# Nanobody mutations against Brucella abortus ribonuclease 3

Target, the RNase III domain: ASILEERTGHRFLNLKRLERALTHSSVQAPARANYERLEFLGDRVLGLTVAEMLFEAFPEASEGELSVRLNALVNAETCAAIADEIGLADLIHTGSDIKSLNDKRLLNVRADVVEALIATIYLDGG

Starting nanobody (VHH): EVQLVESGGGLVQPGGSLRLSCAASGFTFYHGILYWVRQAPGKGLEWVSEIASNSGYIKYPDSVKGRFTISRDNAKNTLYLQMNSLRPEDTAVYYCAKLTLSYYLTLEFYRGQGTLVTVSS

Structure prediction before any mutation:
Amino acid sequence: ASILEERTGHRFLNLKRLERALTHSSVQAPARANYERLEFLGDRVLGLTVAEMLFEAFPEASEGELSVRLNALVNAETCAAIADEIGLADLIHTGSDIKSLNDKRLLNVRADVVEALIATIYLDGG
Amino acid sequence: EVQLVESGGGLVQPGGSLRLSCAASGFTFYHGILYWVRQAPGKGLEWVSEIASNSGYIKYPDSVKGRFTISRDNAKNTLYLQMNSLRPEDTAVYYCAKLTLSYYLTLEFYRGQGTLVTVSS
């Protein structure tokens, strides 16, 4: 938690929620104990946040242009890059067979955890 | 460190062609939005090409449409701008730029040092 607080600049108020955000579905646990529900919420929070920034930054852009830019900025590759910047790979709790996943699936795990982390930050105060 | 290094600028006659390159280090071109922008002496920045990193979306302003072509080589982390039918008004410092999302959820705009293109007879 302290490493993540240092790298993100955020103090996490609910440590169980943070641990949930860092837990892959491959871990044998109740479904609400992994990041999937948080990822669902975080995806929407991220999308709204970036859409608002694009709306303000590009006041002359059409809806179609805004949508293309949103998709270029809010995707698995971008989220995985963010995960790498803050060192999330070492903090993600995964099950015993994670080594069998290819690099594409590991990218998706990193991206999903970022979205779950965003939800955790949002729920702390948003 | 994120670095963008432009090259390929120079002096060219009107009607001529140049190809600009932008080499990236510290990140990849797989995400974000890539740009070429230019700044003529005493003027503000003008966007001249846009390419979304994960799609075929490419856009040009009318001032360069049909004459400039943006492309990328993700394996080499390199962005290109092919400039044809150059005119004196294309004289400017050309910058490679990337718009991306930071971990603070802010839009970050990274720009290189620029490369000078002078179009003069």
């Amino acid at each position: 938690a302290s490493i993540l607080e240092e790298r993100t600049g955020h103090r996490f108020l609910n440590l169980k929620r943070l641990e949930r955000a860092l837990t892959h579905s491959s871990v044998q646990a109740p479904a609400r104990a992994n990041y999937e529900r948080l990822e669902f919420l975080g995806d929407r929070v991220l999308g709204l946040t970036v859409a608002e920034m694009l709306f303000e930054a590009f006041p002359e852009a059409s809806e179609g242009e805004l949508s293309v830019r949103l998709n270029a900025l809010v995707n698995a590759e971008t989220c995985a890059a963010i995960a790498d910047e803050i060192g999330l790979a070492d903090l993600i709790h995964t099950g015993s067979d994670i080594k069998s996943l290819n690099d594409k699936r590991l990218l998706n795990v990193r991206a999903d955890v970022v979205e779950a982390l965003i939800a955790t930050i949002y729920l702390d105060g948003g | 460190e994120v670095q963008l290094v432009e090259s390929g600028g120079g002096l060219v006659q009107p009607g001529g062609s140049l190809r600009l390159s932008c080499a990236a280090s510290g990140f990849t071109f797989y995400h974000g939005i890539l740009y070429w922008v230019r700044q003529a002496p005493g003027k503000g920045l003008e966007w001249v090409s846009e390419i979304a990193s994960n799609s075929g979306y490419i856009k040009y302003p009318d001032s360069v449409k049909g004459r400039f072509t943006i492309s990328r080589d993700n394996a080499k982390n390199t962005l290109y701008l092919q400039m044809n039918s150059l005119r004196p008004e294309d004289t400017a410092v050309y910058y490679c730029a990337k718009l991306t999302l930071s971990y603070y959820l802010t839009l970050e705009f990274y720009r290189g040092q620029g490369t000078l293109v002078t179009v003069s007879s």

The site is largely helical. The binder's CDR1 and CDR2 loops cover target residues from E65 to A81, including salt bridges to E65 and R69, while CDR3 meets a mostly hydrophobic surface. Numbering is sequential along each chain, and all mutations are in the binder. Structures and binding changes alike come from computational prediction, not measurement.

## 1. H31Y

H31 in CDR1 rests against target E77, T78 and A81. Tyrosine is predicted to be harmless but no better, so the starting design remains the running best. The new ring keeps the same partners.

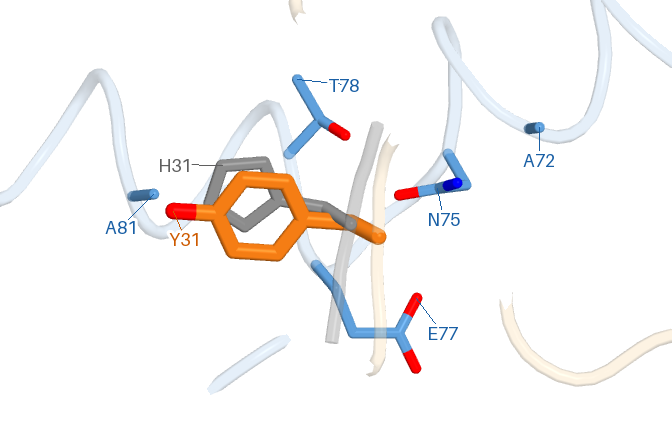
H31Y near target E77, T78 and A81, with the old side chain gray, the new one orange and target residues blue. Only one of the repeated predictions is pictured each time, with dashes for its possible hydrogen bonds; the text goes by what most predictions agree on, which may be fewer bonds.

## 2. G32F, Y103Q and T106V

G32 shares a backbone hydrogen bond with target A72, Y103 contacts target T8 and I86, and T106 grazes target M53. The combination is computed to be unfavorable and is dropped. It has no reliable modelled placement, so contacts cannot identify the cause.

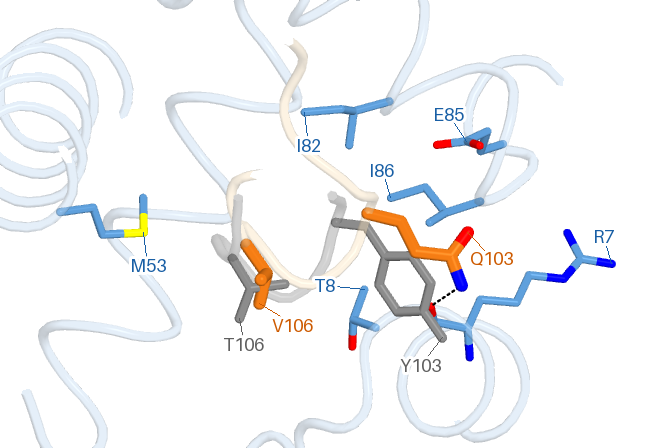
Y103Q and T106V with target T8, M53 and I86.

## 3. Y57K and L99I

Y57 lies against target V68, and L99 against target F58 and L73. The modelled interaction gets weaker, and neither mutation is kept. The binder's position becomes uncertain; either change could disturb nonpolar packing.

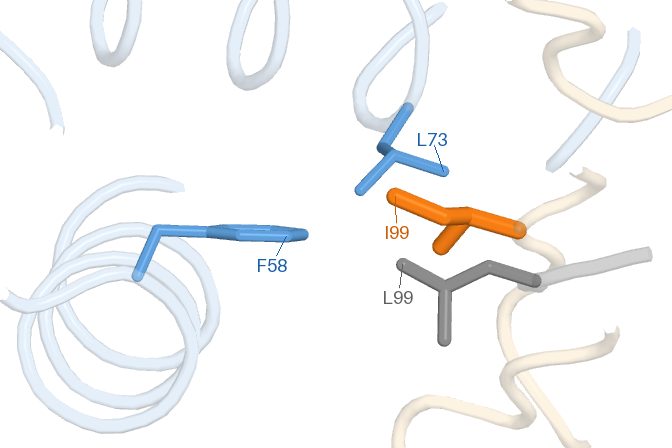
L99I beside target F58 and L73.

## 4. Y104S

Y104 in CDR3 only brushes target T8. Predicted binding hardly changes, and the running best stands. Serine makes no steady contact, suggesting that the ring contributes little.

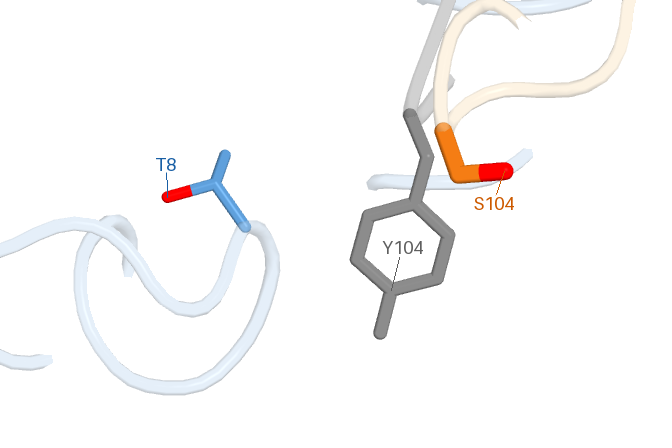
Y104S beside target T8.

## 5. Y103F

This mutation removes the hydroxyl from Y103, which sits against target T8 and I86. It is predicted to improve binding, and the candidate becomes the running best. F103 keeps both partners and adds target I82 and I121, while binder L105 shifts from target I118 to T49. A wholly nonpolar ring probably suits this isoleucine cluster, where burying a hydroxyl would be costly.

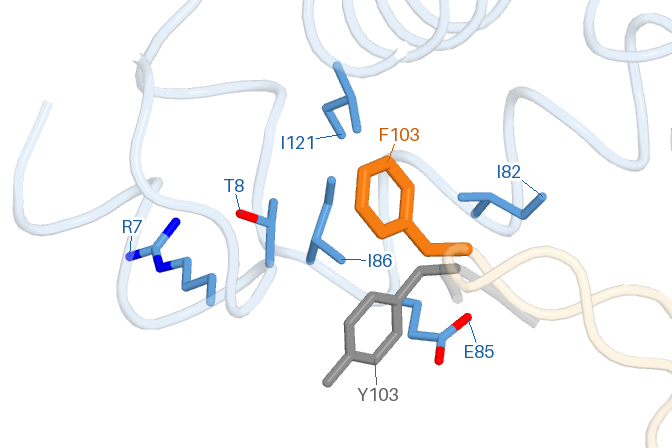
Y103F among target T8, I82, I86 and I121.

## 6. N54L

N54 in CDR2 hydrogen-bonds to the backbone of target N71 and touches target A72. The swap is computed to be neutral and is not retained. Leucine trades both contacts for packing against target N75, which may offset the loss.

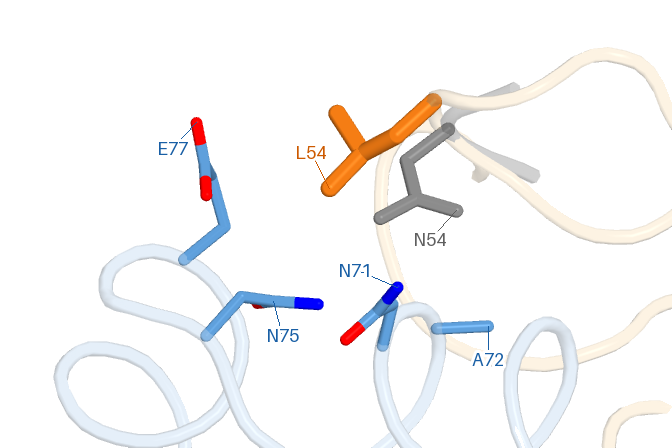
N54L near target N71, A72 and N75.

## 7. Y30R, E50D and Y104S

Y30 skims target E77, and E50 forms a salt bridge with target R69. Y104 now touches target T8 and hydrogen-bonds to the backbone of target R7. Together the mutations are predicted to be very harmful and are discarded. No dependable complex emerges. The shorter aspartate may fail to reach R69, though its effect is not isolated.

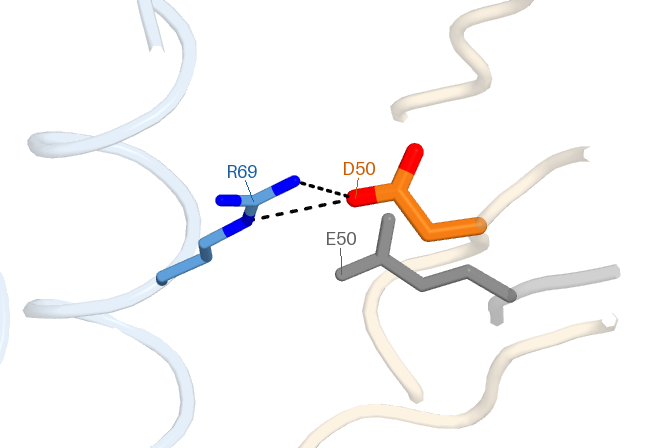
E50D beside target R69.

## 8. H31F, G32M and A52Y

H31 contacts target E77, T78 and A81, G32 bonds to the backbone of target A72, and A52 lightly touches target V68 and A72. The modelled interaction gets much weaker, leaving the running best in place. The binding geometry is unresolved, but enlarging two small residues so near the target plausibly causes crowding.

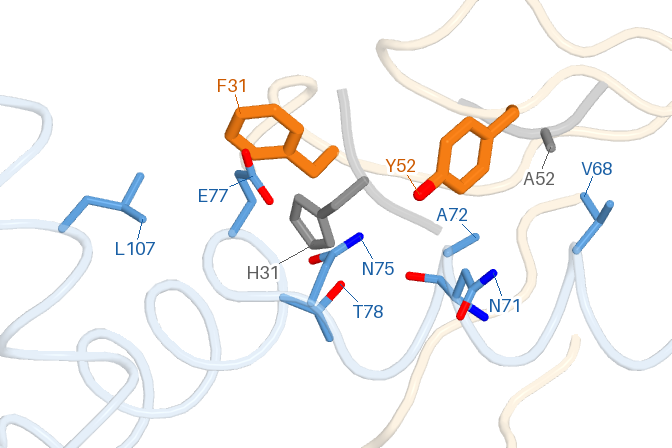
H31F and A52Y with target V68, A72, E77 and T78.

## 9. N54G and Y104R

N54 and Y104 hydrogen-bond to the target backbone at N71 and R7, respectively. Replacing both is predicted to be harmless, with no gain to carry forward. G54 has no stable contact, and R104 bonds to the backbone of target T8. Neither original hydrogen bond appears essential.

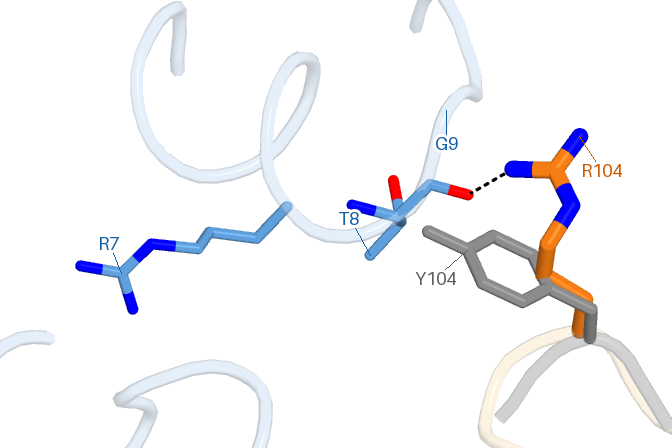
Y104R near target R7, T8 and G9.

## 10. Y30S, H31Y and Y104R

Y30 grazes target E77, H31 meets target E77, T78 and A81, and Y104 engages target R7 and T8. Computed binding stays about level, so the running best is unchanged. S30 and Y31 keep their predecessors' partners, and R104 again bonds to the target backbone at T8. Binder N54 loses its contacts.

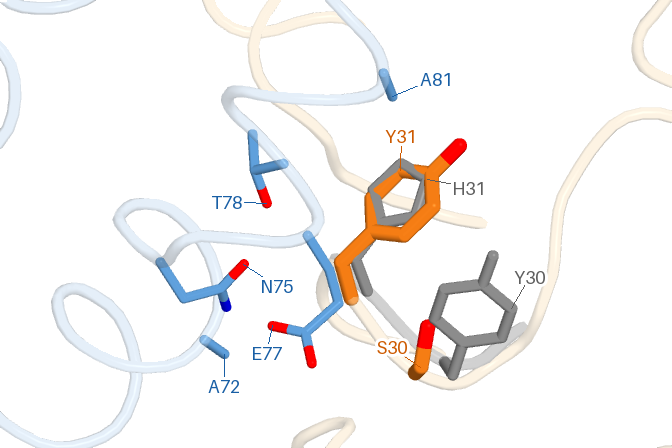
H31Y and Y30S near target E77, T78 and A81.

## 11. Y104S

Serine again replaces Y104, this time alongside F103, where the tyrosine contacts target R7 and T8. The modelled interaction is essentially unchanged, and the mutation is not adopted. S104 has no lasting contact, but F103 gains target V114 and L117, possibly compensating.

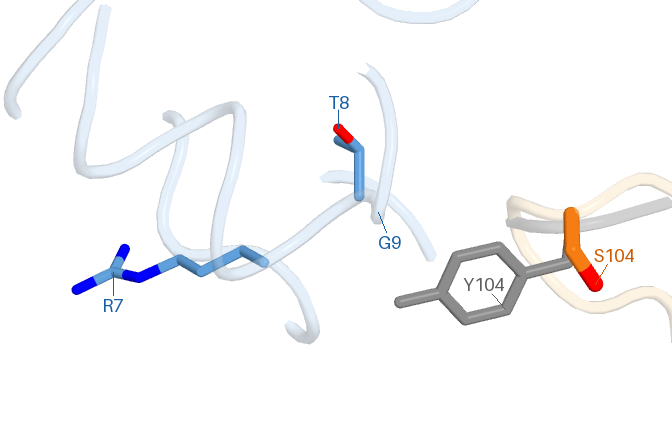
Y104S with target R7, T8 and G9.

## 12. I33Y and F103Y

I33 rests on target R69, A72 and L73, and F103 on target T8, I82, I86 and I121. The pair is computed to be strongly unfavorable and is rejected, with no trustworthy placement. Since this candidate is simply the starting design plus I33Y, a poor fit of the bulkier residue 33 probably adds to the cost of reverting F103.

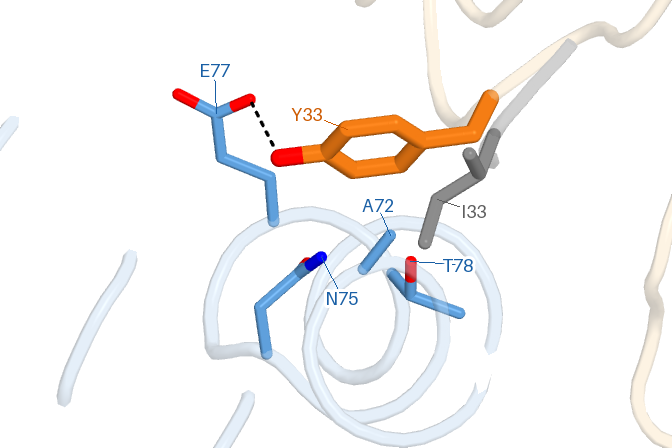
I33Y near target A72, N75, E77 and T78, with the old binder laid onto the new pose.

## 13. Y30S, L101I and L107F

Y30 brushes target E77, L101 contacts target V50 and I82, and binder L107 touches target M53. The set is predicted to be helpful, and all three mutations enter the running best. S30 settles against target E77, I101 meets target V50 and T78, and F107 spans target M53, L54 and A57. Broader hydrophobic coverage by the ring may explain the gain, although no mutation is tested alone. Binder E108 also comes near the like-charged target E85.

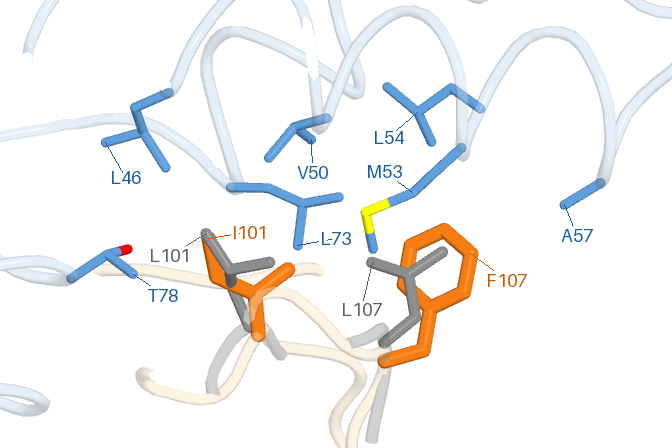
L101I and L107F among target V50, M53, L54, A57 and T78.

## 14. H31Y and Y104R

H31 now touches only target E77 and T78, while Y104 still engages target R7 and T8. The modelled interaction gets slightly stronger, making this the running best. Y31 recovers target A81, whereas R104 merely skims target T8. The restored contact may explain why mutations that were neutral earlier help a little here, but their effects are not separated.

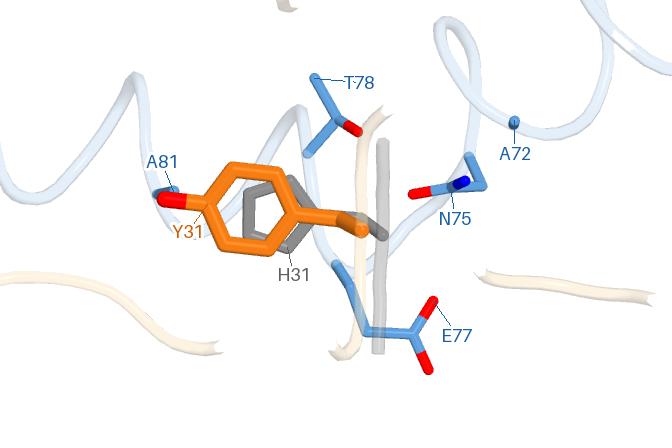
H31Y beside target E77, T78 and A81.

## 15. Y31W

Y31 lies across target E77, T78 and A81. Tryptophan is predicted to impair binding, so tyrosine stays. W31 has the same partners, and although binder L105 loses target L46, other contacts form. The contacts do not clearly explain the decline.

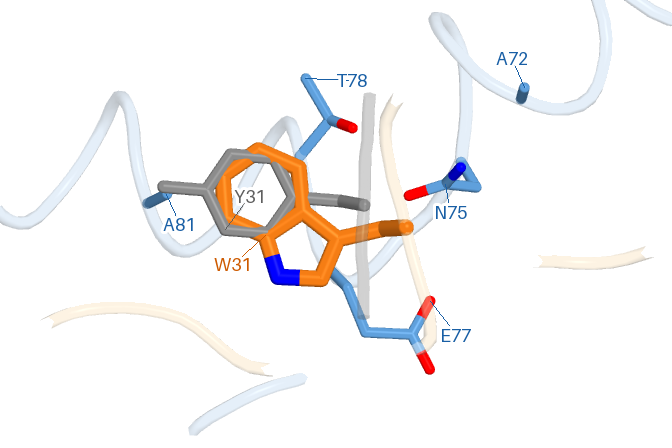
Y31W beside target E77, T78 and A81.

## 16. Y31N and G32W

Y31 covers target E77, T78 and A81, next to the backbone bond between binder G32 and target A72. This candidate is computed to be highly unfavorable and is set aside without a reliable structure. Every candidate with a bulky residue 32 fares worse, suggesting little room there, though each carries other mutations.

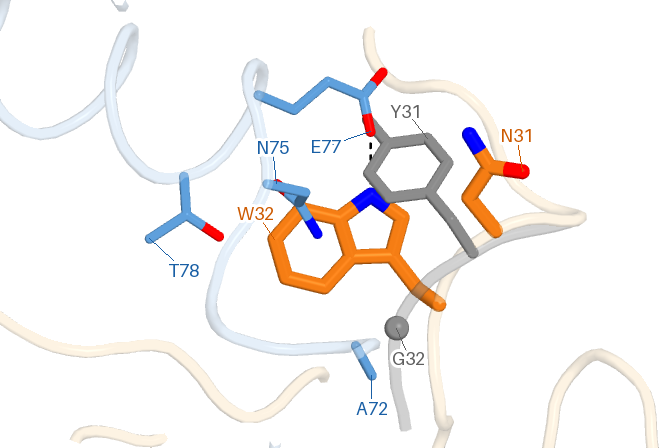
G32W and Y31N near target A72, N75, E77 and T78, with the old binder laid onto the new pose.

## 17. I33Y and F103Y

In the running best, I33 contacts target R69 and L73, and F103 contacts target T8, I82, I86, L117 and I121. The pair is again predicted to impair binding severely and is dropped. Placement is uncertain, but crowding at 33 and a buried hydroxyl at 103 remain plausible causes.

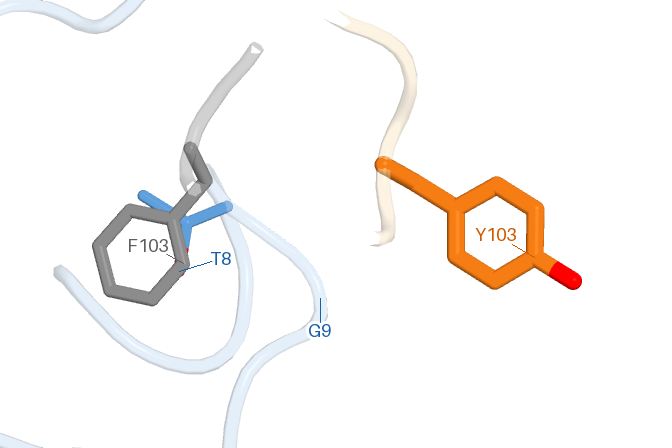
F103Y near target T8 and G9, with the old binder laid onto the new pose.

## Final design and target preferences

Candidate 14 is the overall best: EVQLVESGGGLVQPGGSLRLSCAASGFTFSYGILYWVRQAPGKGLEWVSEIASNSGYIKYPDSVKGRFTISRDNAKNTLYLQMNSLRPEDTAVYYCAKLTISFRLTFEFYRGQGTLVTVSS

It carries Y30S, H31Y, L101I, F103 in place of tyrosine, Y104R and L107F. Its predicted binding is far better than that of the starting design, with moderate confidence in the modelled interface.

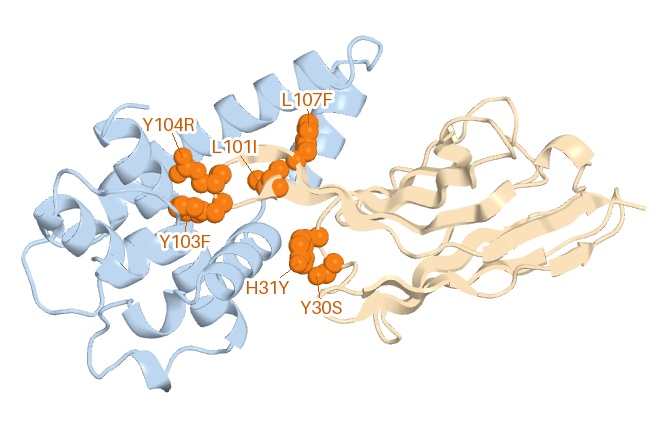
The final complex, with the target pale blue, the binder pale orange and side chains that differ from the start as orange spheres.

The predictions favor a hydrophobic CDR3. The clearest preference is phenylalanine at binder 103, against target I82, I86 and I121. Binder F107, over target M53, L54 and A57, is favored as part of a group with I101 and S30. The rest of the modelled interface relies on binder Y31 against target E77, T78 and A81, a glycine at 32 beside target A72, an aliphatic residue at 33, and salt bridges from binder E50 and K59 to target R69 and E65. Binder positions 54 and 104 tolerate varied side chains.

The predictions disfavor tryptophan at binder 31 and a ring hydroxyl at 103. Evidence from combined mutations also argues against bulk at 32, 33 or 52, shortening E50, and pairing Y57K with L99I.